The binder covered a broad surface of ISBma1, a transposase from Pseudomonadota. That surface took in the target's N-terminal segment, a loop rich in hydrophobic residues, several strands and a helix bearing basic side chains. The binder was a 65-residue minibinder with three helices.

Target sequence: MERVEWPQGEERTLSLYLKPVSKVMYCEQCGARCQQIHETTVRRVRDLPLFEYRVVLHVPRRRVWCEHCGGPRLEKLAWLGRYQRVTERFAKACEKLLQAASVQAVAAFYELGWHTVKSIDKMRLRARVAEPDWSTIRYLAMDEFALHKGHRYATVVVDPIGRQVLWVGPGRSRETARAFFEQLPEGVAERIEAVAIDMTTAYELEIKEQCPQAEIVFDLYHVVAKYGREVIDRVRVELTL

Starting binder: MANLESDEEAEEIIKELAKRRGLTEEEALKRLLFRAQVMAFGSDDPELLSYIDQIARLYEKFKSR

A model of the two together, with the target as the first chain:
């Protein structure tokens, strides 16, 4: 990384200026090793947000002379597709949310262009959004995300054991959490055994009111380790090793 | 694995982030790890898992100080 540029005042864009770390280059089209740089341009690429900060990468894109293809081709970058305006990791986060939310909602949630999110949606087969089997939901995780210029927030509720997004709603207040619980089928809140939240969120009092039997925990790993086995993806395994 | 930033570069970003939010690095990393786990939850994408692993390594580093 060549430079980090933090925003001033009310600005929320964190700009990262990257530099190539490898002198070894591969053709994006055929995968052949390339040695000559034809040109370098800079592309702005969105990455995962860092709290309220919108992360923008300034990526030097090297066009290399590919002897196998017989002309200039873009360098292959594992974390960036040729036509994507987002990193692969950010695209994957968007894909997850698209399982339960519209393109417009995901674009607003992550402060991305509608066409950017639509492109992500088109590059994968959209799985039909399945209604949760509420009879099996016993564990929740709740988190807030800034929308737009940080004036608006959204809350995401997930099932950490069933590995699905359950709900997305406007705000980060106690009333936001109440709206989630009020839409639950009868009896579901009584069966919740644990809820994971960030210690700084406003959700705790509402959880205690709606789910007095539930343990409130402050990291997702604890919920999975205590109440779930083998259901958690390999993220938990890597974090514990 | 992704080569977007080294652990040292990520650490410098986390120090400034924590400073701007009035948090310790440990507190900032704990919150960031929680959010990243929510975002990656149920995913097998290697780039997203690598990002979470980097945050987790940094969290353990600052937690042990």
């Amino acid at each position: 990384m060549e430079r980090v540029e933090w925003p001033q005042g009310e600005e929320r864009t964190l700009s990262l200026y990257l530099k190539p770390v490898s002198k070894v280059m591969y053709c994006e089209q055929c995968g052949a090793r390339c040695q000559q740089i034809h040109e370098t341009t800079v592309r702005r690429v969105r990455d995962l947000p860092l709290f309220e900060y919108r992360v923008v990468l300034h990526v030097p894109r090297r066009r290399v002379w590919c002897e196998h293809c017989g002309g200039p081709r873009l360098e292959k970058l594992a974390w960036l597709g040729r036509y994507q305006r987002v990193t692969e990791r950010f695209a994957k986060a968007c894909e997850k949310l698209l399982q339960a939310a519209s393109v417009q909602a995901v674009a607003a949630f992550y402060e991305l262009g509608w066409h950017t999110v639509k492109s992500i949606d088109k590059m994968r087969l959209r799985a039909r959004v399945a209604e949760p089997d509420w009879s099996t939901i016993r564990y929740l995780a709740m988190d807030e995300f800034a929308l737009h210029k940080g004036h608006r927030y959204a809350t995401v509720v997930v099932d950490p054991i069933g590995r699905q997004v359950l709900w997305v709603g406007p705000g980060r207040s106690r009333e936001t959490a109440r709206a989630f619980f009020e839409q639950l089928p009868e009896g579901v809140a009584e069966r919740i055994e644990a809820v994971a939240i960030d210690m700084t969120t406003a959700y705790e009092l509402e959880i205690k009111e709606q789910c007095p039997q539930a343990e409130i925990v402050f990291d997702l790993y604890h919920v999975v380790a205590k109440y779930g086995r083998e259901v958690i993806d390999r993220v938990r395994v890597e974090l514990t090793l | 694995m992704a080569n977007l930033e080294s652990d040292e570069e990520a650490e410098e970003i986390i120090k400034e982030l924590a400073k701007r939010r009035g948090l310790t690095e440990e507190e900032a990393l704990k919150r960031l790890l929680f959010r990243a786990q929510v975002m990656a939850f149920g995913s097998d994408d290697p780039e997203l898992l690598s990002y979470i692993d980097q945050i987790a390594r940094l969290y353990e580093k600052f937690k042990s100080r």

All structures and binding effects described here were computed, not measured. Each variant was made from the best design so far, called the parent, and compared with it. Substitutions always refer to the binder.

The E47W variant was predicted to stabilize binding. In the binder's third helix, Glu47 had rested against target Trp79, and the tryptophan kept that contact while also reaching Ala78. A broad indole ring probably suited this nonpolar patch better than a carboxylate did. The substitution was carried forward.

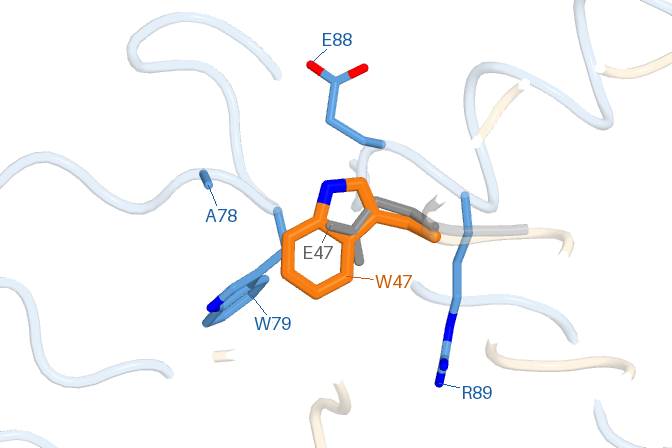
E47W beside target Ala78, Trp79, Glu88 and Arg89, with the old side chain gray, the new one orange and target residues blue. Dashes in these pictures mark polar contacts in a single prediction; the text counts only contacts that most of the models share.

With E16A, predicted affinity sank below the parent's. Both glutamate and alanine at this first-helix position touched target Trp6, and the variant even gained contacts elsewhere, so the contacts did not explain the decline. Glu16 stayed.

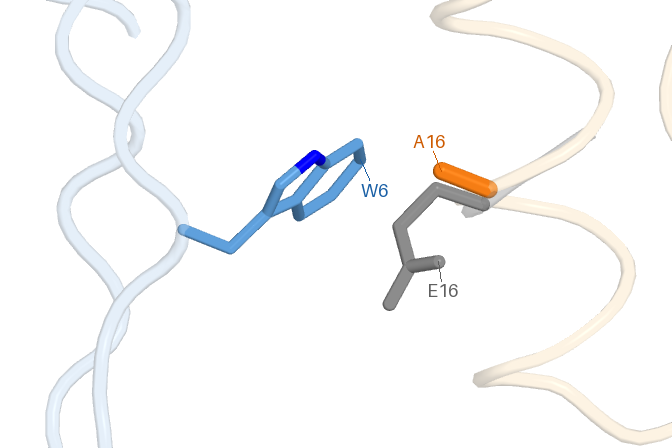
E16A next to target Trp6.

After L32A+F34Y+R35Q, all in the second helix, the modelled interface was more stable. Ala32 only grazed target Leu50 and Phe51, where leucine had packed. Tyr34 gave up several of phenylalanine's hydrophobic contacts but hydrogen-bonded to target Asp143 and met Tyr221. Gln35 lost arginine's salt bridge to that aspartate, instead lying against target Leu50 and hydrogen-bonding to the Phe51 backbone. The new polar pairings may have repaid the losses, though no substitution could be credited alone. All three entered the parent.

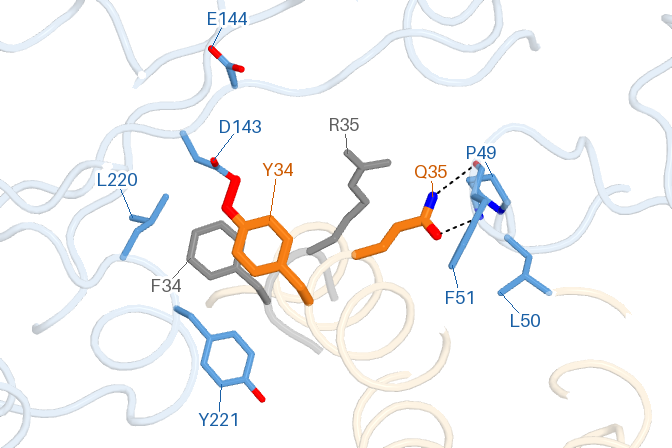
F34Y and R35Q among target Leu50, Phe51, Asp143, Glu144, Leu220 and Tyr221.

I13V+E16R was predicted to be strongly destabilizing, and the variant could not be placed reliably on the target. In the first helix, Ile13 had nestled among target Met1, Val4, Trp6 and Leu16, with Glu16 also on Trp6. Valine may have underfilled that hydrophobic patch, or the neighboring charge reversal may have been at fault. Neither was kept.

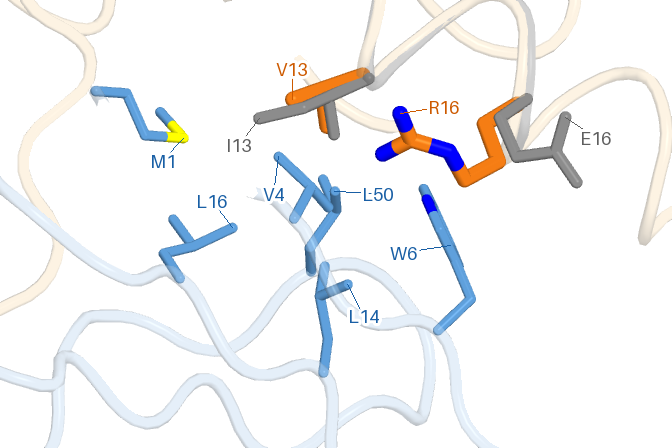
I13V+E16R laid onto the parent's pose, near target Met1, Val4, Trp6 and Leu16.

The E16Y variant's computed affinity fell below the parent's. Tyrosine touched target Pro7 as well as Trp6, but binder Arg20 shifted off Trp6 and binder Leu23 left target Phe51. Since both a small and a large replacement had fared worse, glutamate's charge may have mattered, perhaps within the binder's own helix. It was retained.

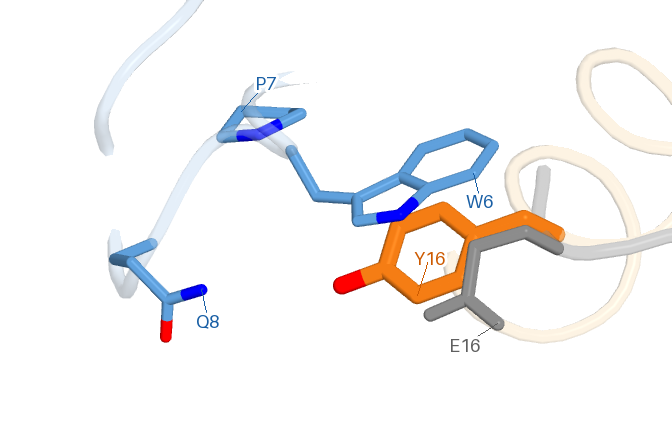
E16Y alongside target Trp6, Pro7 and Gln8.

Y51Q left the predicted interface far less stable, with no dependable binding pose. Tyr51, in the third helix, had lain against target Leu48 and Arg89. An aromatic ring can cover both a leucine and the long arm of an arginine, which a smaller, polar glutamine probably could not do. The parent was unchanged.

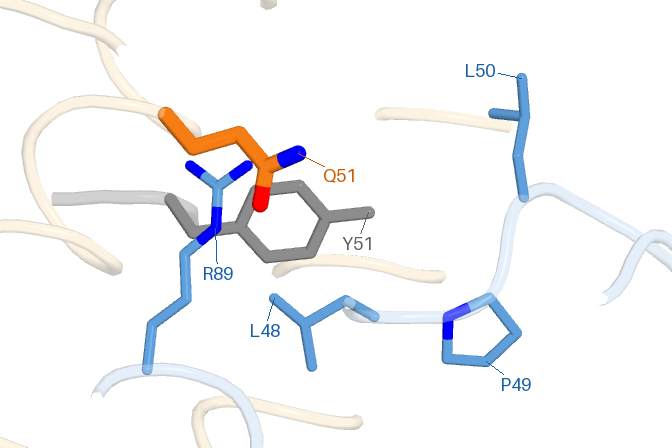
Y51Q by target Leu48, Pro49, Leu50 and Arg89.

For I13R+F41L, the prediction was a large loss of binding, and the variant's position on the target was uncertain. Arginine brought a charge to the hydrophobic patch that Ile13 had filled. Leucine replaced Phe41, in the loop after the second helix, whose ring had lain among target Val158, Pro160, Arg163 and their neighbors. Burying a charge was a plausible cause, but the two effects were not separated, and both substitutions were dropped.

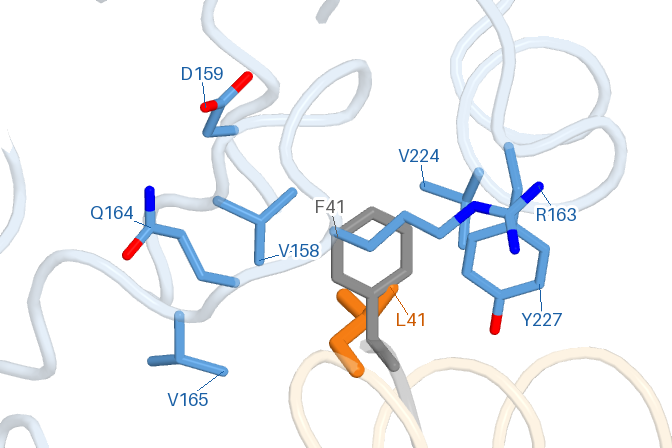
F41L laid onto the parent's pose, near target Val158, Arg163, Gln164 and Tyr227.

With L33K, predicted affinity dropped far below the parent's, and no convincing complex formed. Leu33, in the second helix, had made no consistent contact with the target, so lost contacts offered no explanation. It may have supported the binder's own fold, and it remained in place.

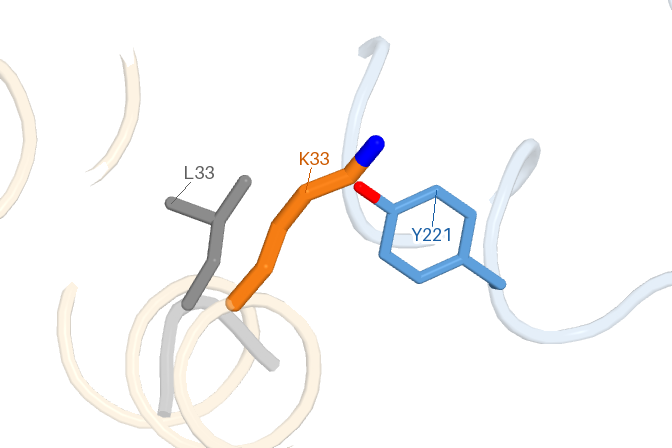
L33K laid onto the parent's pose, with target Tyr221.

The modelled interface after D45F was much less stable. Asp45, in the loop before the third helix, had touched target Lys92 while sitting near the like charge of Glu88. Phenylalanine removed that repulsion and packed against both residues and Arg89, although binder Val38 and Phe41 lost contacts. This charged surface may have preferred a polar partner, or the loop may have needed aspartate for its shape. Asp45 was kept.

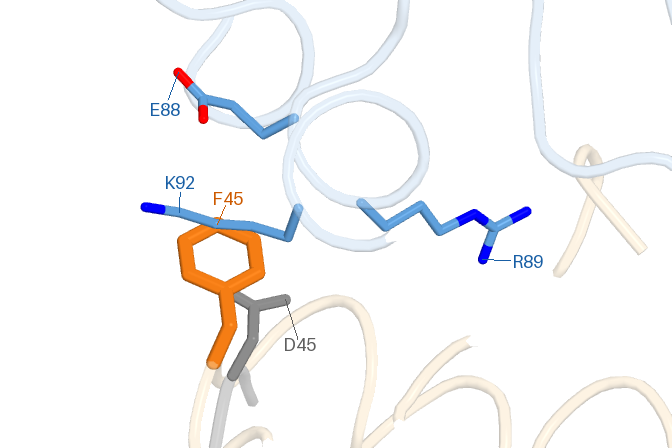
D45F facing target Glu88, Arg89 and Lys92.

F41V was computed to stabilize binding. The loop's phenylalanine had packed widely, against target Val158, Asp159, Pro160, Arg163, Gln164 and Tyr227, whereas valine merely brushed Lys96. The contacts did not account for the gain, although a smaller side chain may have let the loop settle with less strain. This variant became the parent.

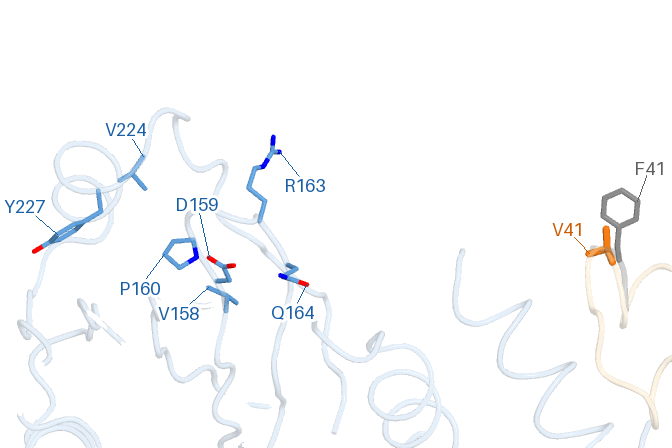
F41V near target Val158, Asp159, Pro160, Arg163, Gln164 and Tyr227.

The E9V+S43W variant's predicted affinity lay far below the parent's. Glu9, in the first helix, had packed on target Met1 and hydrogen-bonded to its backbone. Valine cannot make that side-chain bond and touched target Glu2 instead. In the loop, Ser43 had just reached target Lys96, while tryptophan pressed against Lys92 and Lys96. Either the lost bond or the added bulk could have been responsible, and the pair was discarded.

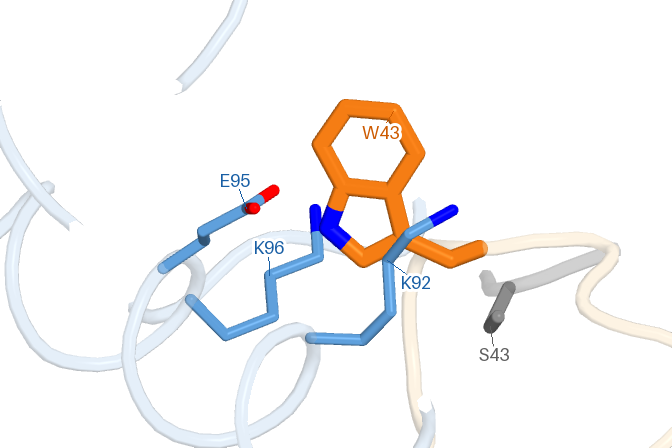
S43W with the parent laid onto the variant's pose, near target Lys92, Glu95 and Lys96.

After N3Q+L48Y, the computed interface was less stable. Near the binder's N-terminus, position 3 exchanged a faint contact with target Val21 for equally faint ones with Trp79 and Arg89. In the third helix, tyrosine kept leucine's contacts with target Leu48 and Arg89 and added Ala93. Nothing in these contacts clearly explained the decline, and neither substitution was adopted.

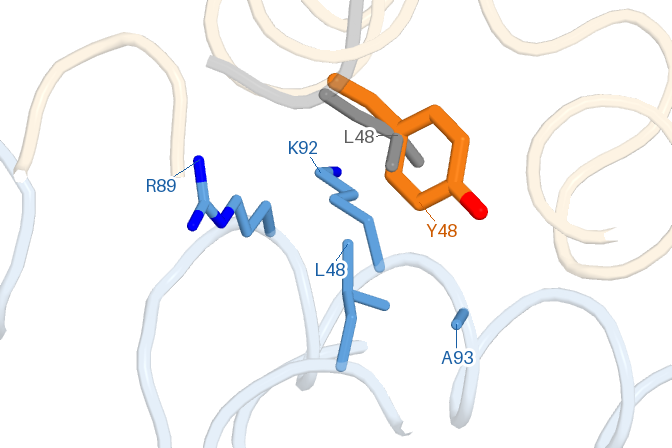
L48Y against target Leu48, Arg89, Lys92 and Ala93.

R20I+R31W was expected to destabilize binding severely and yielded no trustworthy pose. Arg20, in the first helix, had lain on target Trp6 and hydrogen-bonded to the Pro7 backbone, while Arg31, in the second, had packed on target Phe51. Arginine can pair its charge with an aromatic ring, an interaction neither replacement could offer. Their separate costs were unknown, and both arginines stayed.

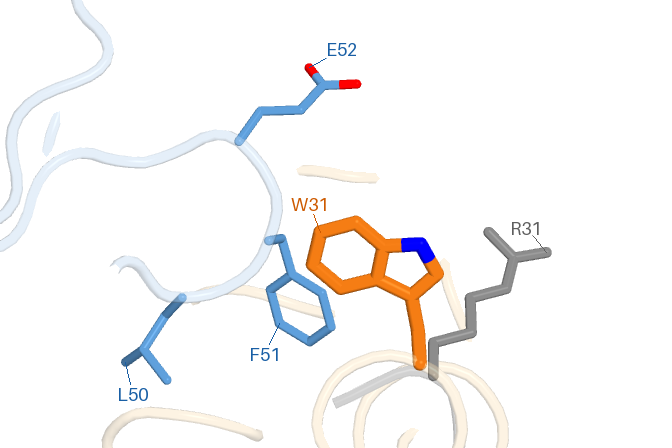
R31W beside target Leu50, Phe51 and Glu52.

With R20E, predicted affinity fell far below the parent's, and the binding pose was unresolved. Like isoleucine, glutamate could neither donate a side-chain hydrogen bond to the target's Pro7 backbone nor present a positive charge to Trp6. This single substitution suggested that changing Arg20 could have been enough to undo the preceding pair. It was not kept.

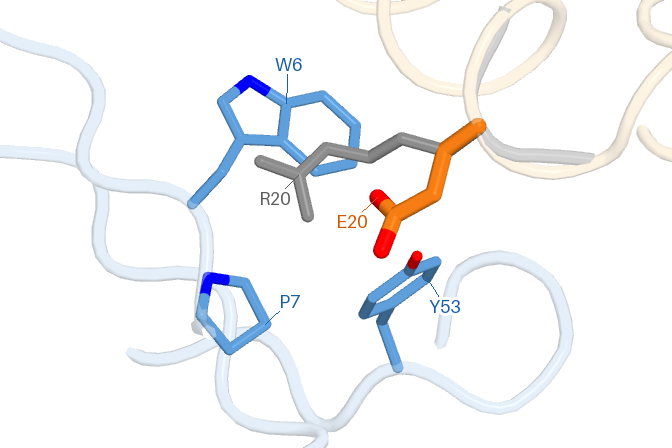
R20E laid onto the parent's pose, near target Trp6, Pro7 and Tyr53.

E16Y, now made in the parent carrying Val41, gave a less stable modelled interface. Tyrosine touched target Trp6 as glutamate had, and once more binder Arg20 left Trp6 and binder Leu23 left target Phe51. The repeat suggested that the ring disturbed its neighbor's packing, though that would not explain the alanine result. Glu16 stayed.

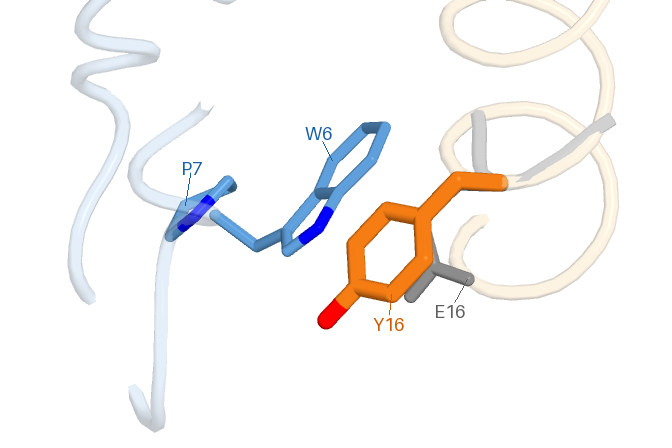
E16Y with the parent laid onto the variant's pose, beside target Trp6 and Pro7.

The prediction for L17D was strongly destabilizing, with no reliable placement of the binder. Leu17, in the first helix, had sat among target Trp6, Leu50, Phe51 and Tyr53. Aspartate would have to shed its water to enter this hydrophobic pocket, with no opposite charge there to compensate. Leucine was retained.

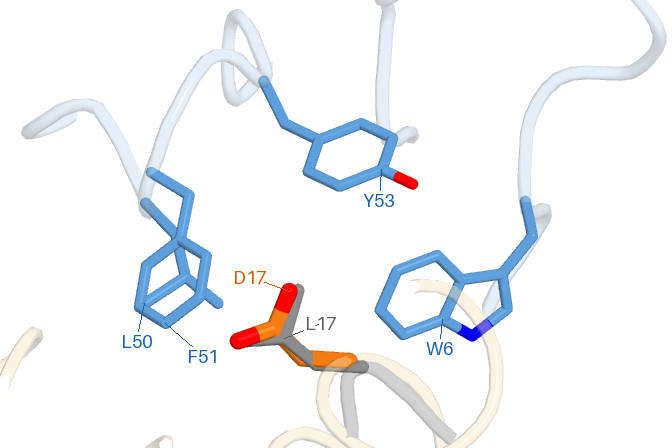
L17D laid onto the parent's pose, among target Trp6, Leu50, Phe51 and Tyr53.

The E5F+R21K variant's predicted affinity rose above the parent's. Glu5, in the N-terminal loop, had no lasting target contact in the parent, whereas phenylalanine packed against target Met1, Leu16 and Leu18. In the first helix, Lys21 preserved arginine's contact with target Phe51 and its salt bridge to Glu52, and added Tyr53. Covering more hydrophobic surface plausibly helped, though neither substitution was tested alone. Both were kept.

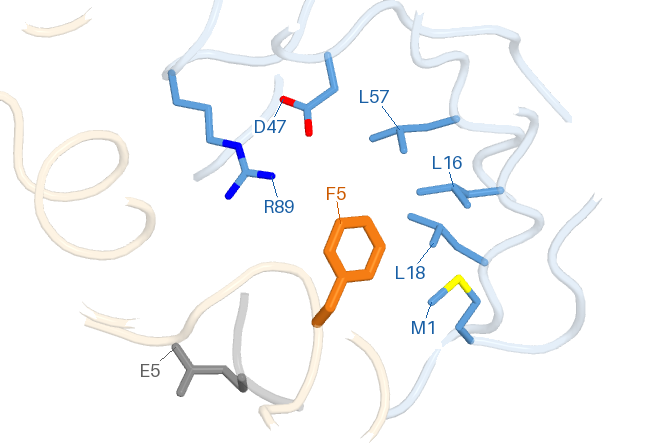
E5F with the parent laid onto the variant's pose, near target Met1, Leu16 and Leu18.

That variant, carrying E5F+R21K+L32A+F34Y+R35Q+F41V+E47W, was the best overall. It was predicted to bind far better than the starting design, through a confidently modelled interface.

Final binder: MANLFSDEEAEEIIKELAKRKGLTEEEALKRALYQAQVMAVGSDDPWLLSYIDQIARLYEKFKSR

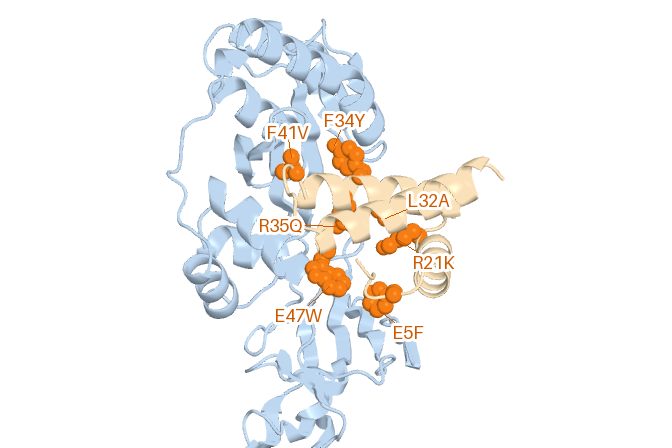
The final complex, with the target pale blue, the binder pale orange and side chains that differ from the start as orange spheres.

The predictions favored a binder that covered the target's hydrophobic patches with nonpolar side chains: Leu17 in the pocket around target Trp6 and Phe51, Tyr51 on target Leu48 and Arg89, and Trp47 on target Ala78 and Trp79. Binder Phe5 and Ile13 extended that cover toward target Leu16, although the evidence for them came from paired substitutions.

Polar residues were favored where they had partners, most clearly Arg20 at target Trp6 and the Pro7 backbone. The best design also held a positive charge at position 21 opposite target Glu52, and used Glu9, Tyr34 and Gln35 to hydrogen-bond to the target's backbone. Binder Glu16, Leu33 and Asp45 were best left alone, for less evident reasons.

The predictions argued against charge in the hydrophobic pocket, an acid at position 20, and aromatic rings at positions 16 and 45. More contact was no guarantee of improvement, and at position 41 they favored a compact valine over a more extensively packed phenylalanine.